Interviewer: The target is a bacterial glutaredoxin, a small redox protein. Which site are we looking at?

Designer: A stretch of beta strand with neighbouring helices and loops, faced by a nanobody. All structures and binding effects here are inferred by computation, not observed.

Interviewer: The target sequence is: MKKFTIYTTNVCPYCVRAKALFDRKGFAYDELNAEDAKIREEMLAKSGGMRTVPQIFLGHIHIGGCDELYALEKDGKLDGMVEG

The starting nanobody, numbered sequentially along its chain, is: QVQLVETGGGLVQPGGSLRLSCTASGFTFDDLSENWVRQAPGKGLEWLSSINQEVNLILYADSVKGRFTISRDNAKNTLYLQMNSLQPDDTAVYFCAKGTGIMTVRTMNYWGQGTQVTVSS

Does T100I+N109Q, in CDR3, hurt or help binding?

Designer: Neither, by prediction. Ile100 keeps threonine's backbone hydrogen bond to target His62, while its packing moves from target His60 to His62. Binder position 109 has no lasting contact either way. The parent sequence, our best so far, changes only when a round improves on it.

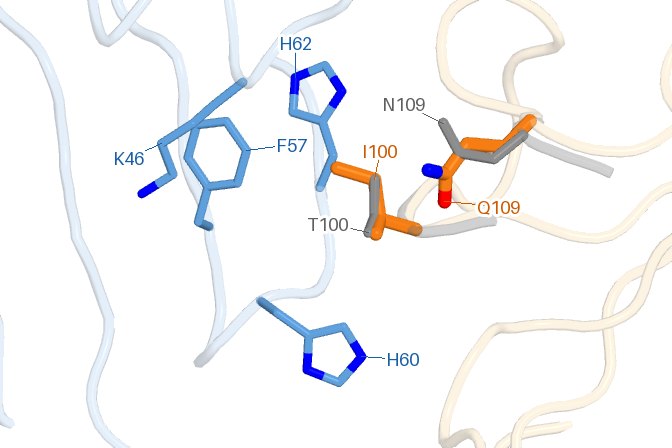
T100I+N109Q near target His60 and His62, with old side chains gray, new ones orange and target residues blue. Only one of the repeated predictions is pictured each time, with dashes for its possible hydrogen bonds; the text goes by what most predictions agree on, which may be fewer bonds.

Interviewer: What's the effect of L59W, in CDR2?

Designer: Negative, as modelled. Leu59 rests against target Leu72 and Lys77. The variant cannot be placed reliably, perhaps because tryptophan is too bulky there.

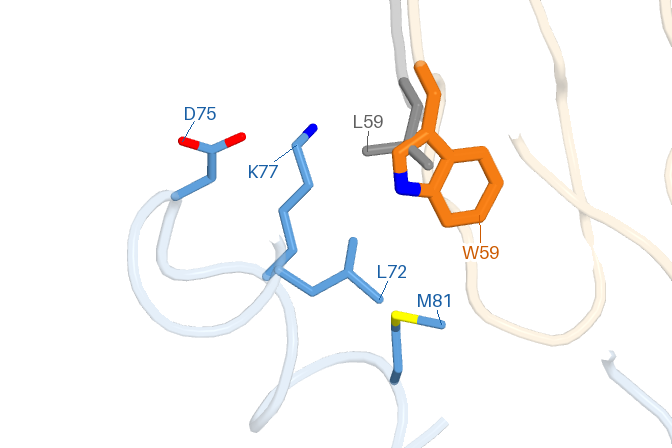
L59W beside target Leu72 and Lys77.

Interviewer: Does I102T, in CDR3, improve on the parent sequence?

Designer: No, predicted binding declines sharply. Ile102 meets target Ile63, and threonine leaves the pose uncertain. A smaller, polar side chain probably suits that hydrophobic neighbour poorly.

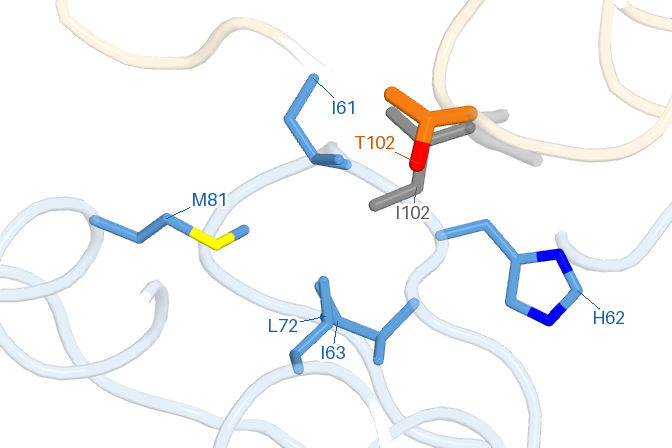
I102T, laid onto the earlier design's pose, near target Ile61 and Ile63.

Interviewer: Would M103L hurt the binder's grip?

Designer: Yes, it is expected to weaken it. Met103 lies against target Glu68 and Leu72. Leucine yields no dependable arrangement, so methionine's flexible reach may matter.

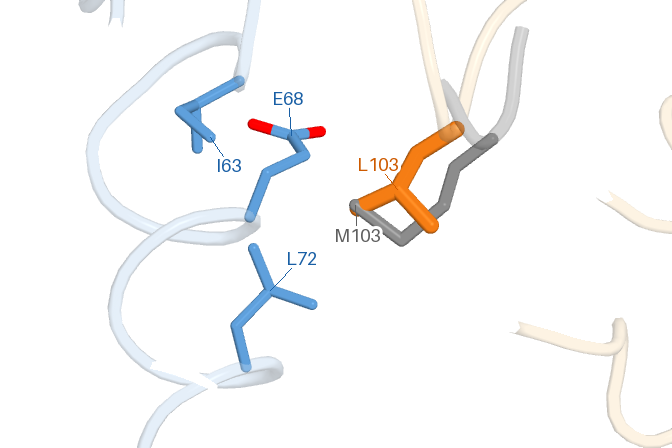
M103L beside target Glu68 and Leu72.

Interviewer: Would T100I alone disrupt binding?

Designer: No, it greatly enhances predicted binding and is kept. Where threonine packed against target His60, isoleucine covers both His60 and His62. Binder Ile102 gains a backbone hydrogen bond to His62, binder Val55 reaches target Ile61, and framework Lys65 forms a salt bridge with target Asp75. The larger hydrophobic side chain may seat the loop better, a benefit N109Q apparently cancelled earlier.

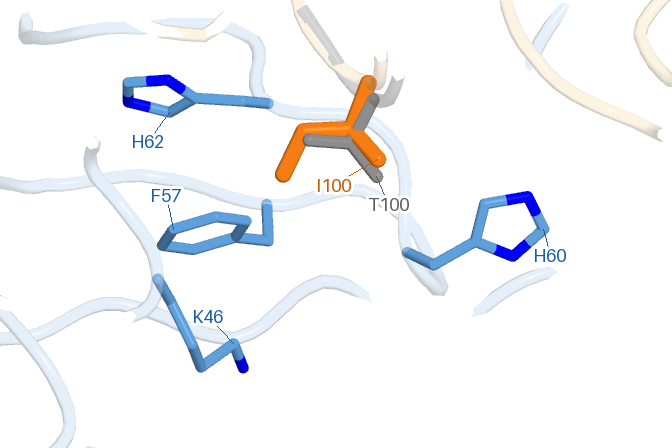
T100I beside target His60 and His62.

Interviewer: Is R106N, in CDR3, worse at binding than this new parent sequence?

Designer: No, it's predicted to be better, and it carries forward. Arginine leaned on target Met50. Asparagine retains that contact and adds packing and a hydrogen bond at the backbone of target Gly48, which a short amide seems well sized to reach. Binder Thr104 now meets Met50 too.

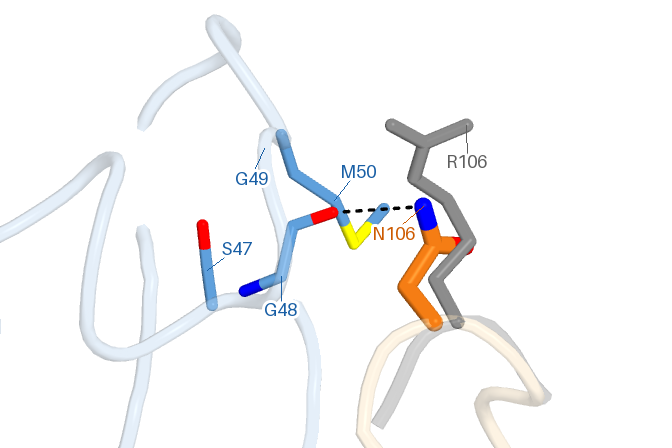
R106N beside target Gly48 and Met50.

Interviewer: Does L57V, in CDR2, hurt or help?

Designer: Neither, in the model, so it isn't adopted. Both side chains touch target Lys77 and Met81, suggesting the smaller one suffices.

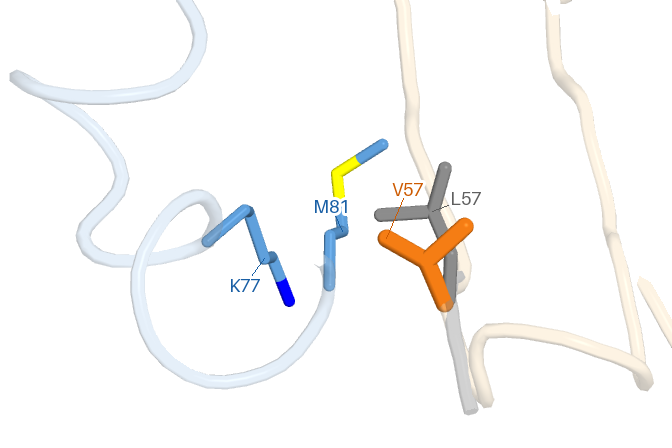
L57V beside target Lys77 and Met81.

Interviewer: What's the effect of E34D, in CDR1?

Designer: Negative, by prediction. Neither residue steadily touches the target, so direct contacts don't explain it. The effect may be indirect, since binder Glu54 and Val55 lose target Lys2, and Val55 also loses target Ile61.

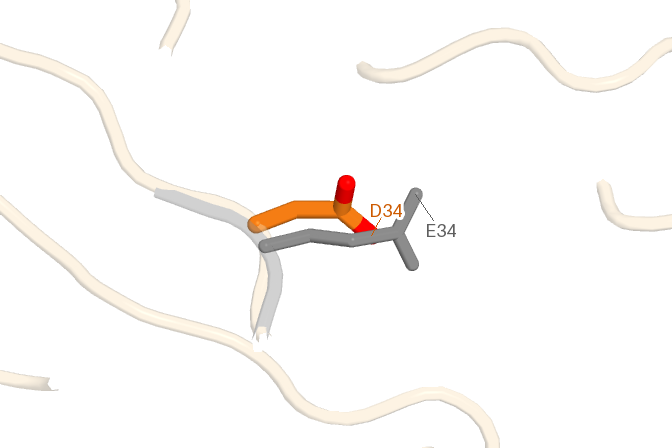
E34D, with no target residue close enough to draw.

Interviewer: Does T107G, in CDR3, improve binding?

Designer: No, computed binding falls steeply. Thr107 sits against target Ser47 and His62 and hydrogen-bonds to the latter. Glycine has no side chain to offer, and no trustworthy pose emerges.

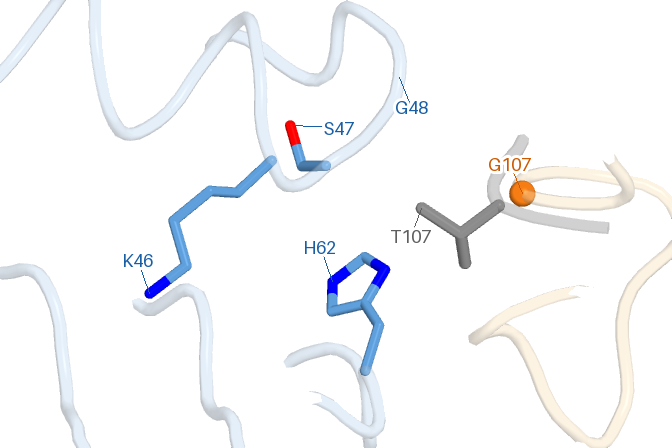
T107G near target Ser47 and His62.

Interviewer: Would V55E, in CDR2, hurt the grip?

Designer: Yes, predicted binding weakens. Valine nestles among target Lys2, Ile61 and Met81, whereas glutamate holds no stable contact. Despite the lysine, this largely nonpolar patch seems to disfavor a carboxylate.

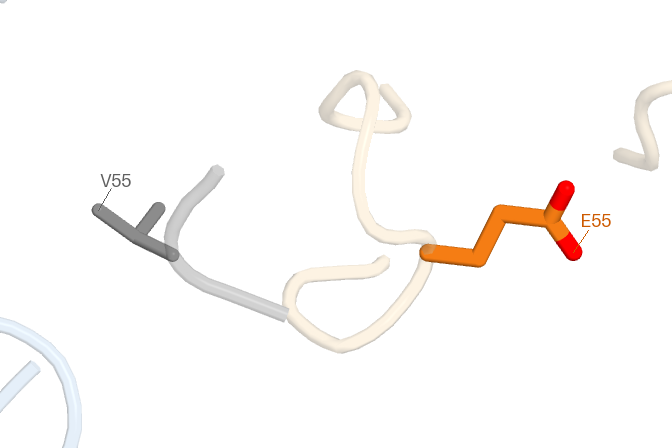
V55E, with the old binder laid onto the new pose and no target residue close enough to draw.

Interviewer: Would D31A, in CDR1, disrupt binding?

Designer: No, modelled binding looks undisturbed, and the parent sequence stays. Position 31 hydrogen-bonds to target His60 through its backbone, which alanine can do too.

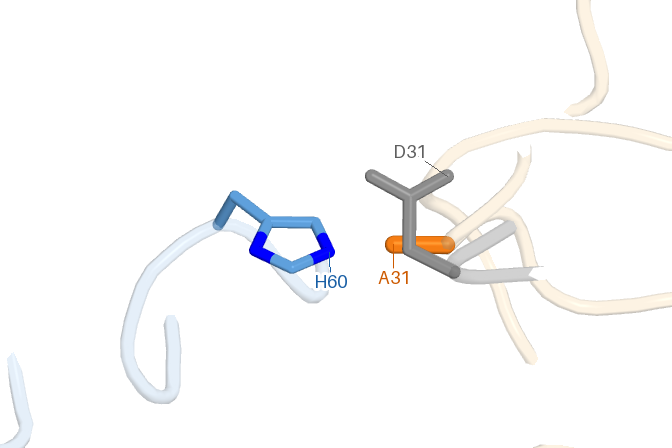
D31A beside target His60.

Interviewer: Is T107R worse than the parent sequence?

Designer: Yes, far worse by prediction. Arginine only grazes target Ser47 and His62 and lacks threonine's hydrogen bond. Binder Ile102 also loses its backbone bond to His62. Together with the glycine result, this suggests a need for a small hydrogen-bonding side chain.

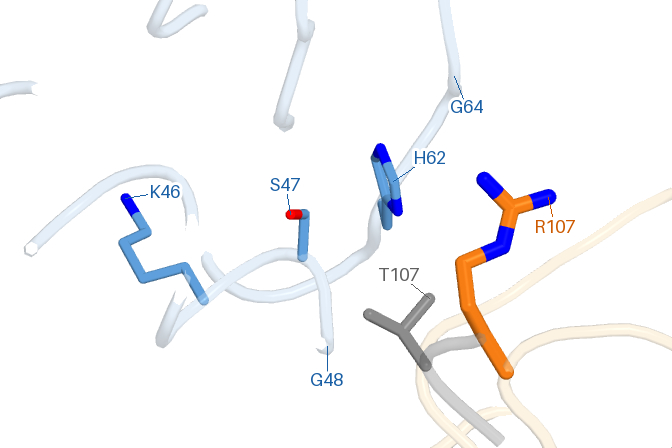
T107R near target Ser47 and His62.

Interviewer: Does T104N, in CDR3, hurt or help?

Designer: It hurts predicted binding. Threonine touches target Met50 and His62. Asparagine keeps His62 and bonds to the backbone of target Ile63, but gives up Met50, while binder Asn106 loses its bond to target Gly48. The losses seem to outweigh the gain.

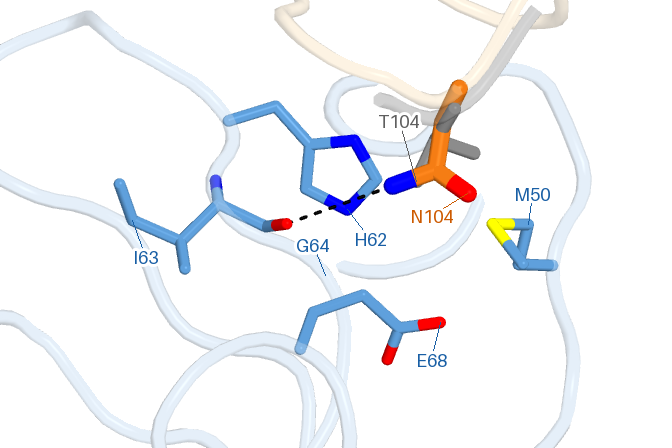
T104N near target Met50, His62 and Ile63.

Interviewer: And the effect of I102V+M103K?

Designer: Strongly negative, as computed, with no reliable placement. In the parent sequence, Ile102 contacts target Ile61, Ile63 and Leu72, and Met103 contacts target Glu68 and Leu72. Trimming one and charging the other plausibly spoils hydrophobic packing, but neither mutation can be blamed separately.

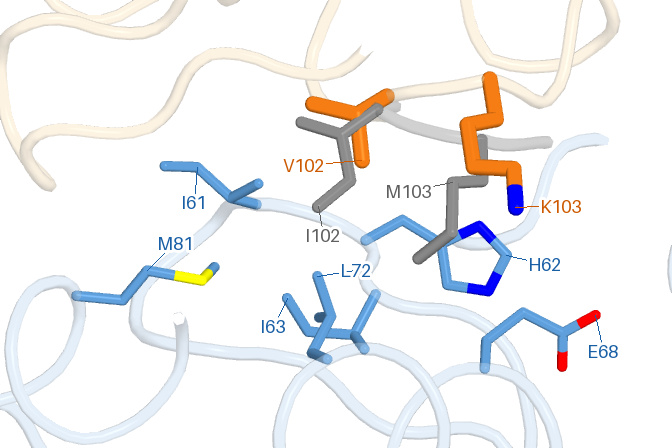
I102V+M103K near target Ile61, Ile63, Glu68 and Leu72.

Interviewer: Does N52D+T104L, spanning CDR2 and CDR3, improve binding?

Designer: No, predicted binding drops a long way. Asp52 packs against target Ile61, which asparagine only brushed, and Leu104 keeps target Met50 but trades His62 for Glu68. Meanwhile, binder Ile100 loses target His60, binder Ile102 loses target Ile63, and binder Asn106 loses its bond to target Gly48. CDR3 may be displaced, though either mutation could be responsible.

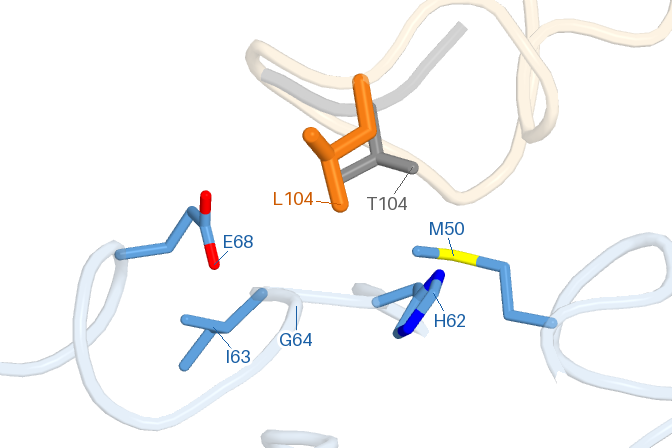
T104L near target Met50, His62 and Glu68.

Interviewer: Would N52H+L57V hurt the grip?

Designer: No, it is expected to improve it, and both mutations are kept. His52 turns asparagine's glancing touch on target Ile61 into packing, while Val57 maintains leucine's contacts with target Lys77 and Met81. Since L57V alone was neutral, the histidine ring is the likelier contributor, although it isn't tested alone.

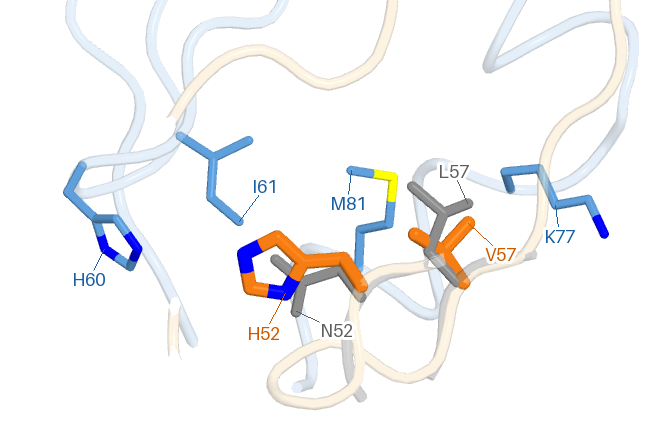
N52H+L57V near target Ile61, Lys77 and Met81.

Interviewer: Would G101S, in CDR3, disrupt binding?

Designer: Yes, severely, in the model. Serine presses against target His62, which glycine hardly reached. Binder Ile102 then loses its backbone bond to His62 and its packing with target Ile63, meeting target Leu72 and Met81 instead. Even a small side chain appears to shift the loop.

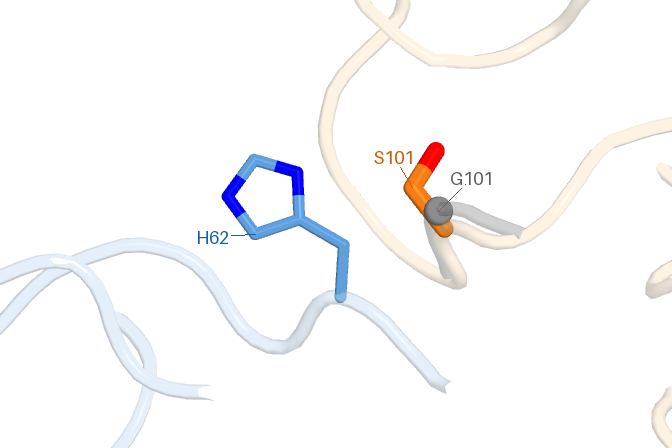
G101S beside target His62.

Interviewer: Is G101Y worse than the parent sequence?

Designer: Yes, predicted binding is far worse, and the pose is unresolved. As with serine, there is probably too little room beside target His62, or the loop needs glycine's backbone freedom.

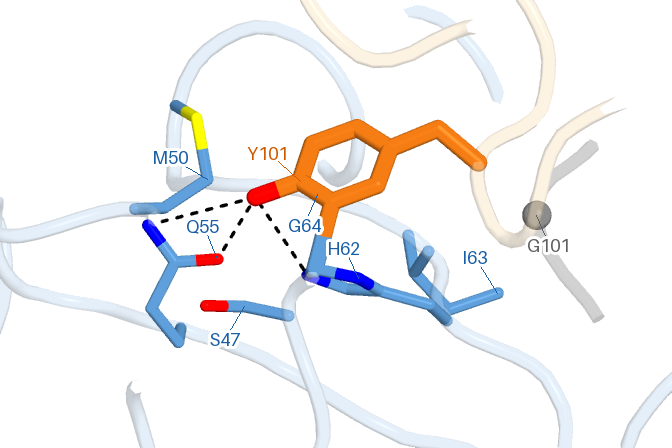
G101Y near target Met50, His62 and Ile63.

Interviewer: Which design comes out best overall?

Designer: The one carrying N52H+L57V+T100I+R106N. It is predicted to bind far better than the start, with a confidently modelled interface.

Its sequence is: QVQLVETGGGLVQPGGSLRLSCTASGFTFDDLSENWVRQAPGKGLEWLSSIHQEVNVILYADSVKGRFTISRDNAKNTLYLQMNSLQPDDTAVYFCAKGIGIMTVNTMNYWGQGTQVTVSS

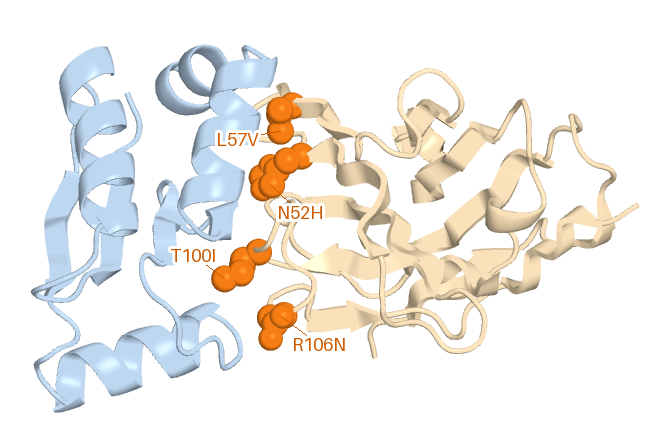
The final complex, with the target pale blue, the binder pale orange and side chains that differ from the start as orange spheres.

Interviewer: So what does this target want from a binder?

Designer: The predictions favor a CDR3 whose backbone pairs with target His62, with isoleucines at 100 and 102 and glycine between them. They prefer flexible Met103 against target Glu68 and Leu72, then compact polar residues: Thr104 by target Met50, Asn106 at target Gly48, and Thr107 at target Ser47 and His62.

In CDR2, they favor modest hydrophobic side chains at 55, 57 and 59 across target Ile61, Leu72, Lys77 and Met81, and probably histidine at 52. Binder position 31 tolerates alanine, but Glu34 is best retained despite lacking a steady contact.

They argue against a side chain at binder position 101, a polar one at 102, a negative charge at 55, extra bulk at 59, and either extreme of size at 107. A new contact seems to be worth little if it unseats the hydrogen bonds around it.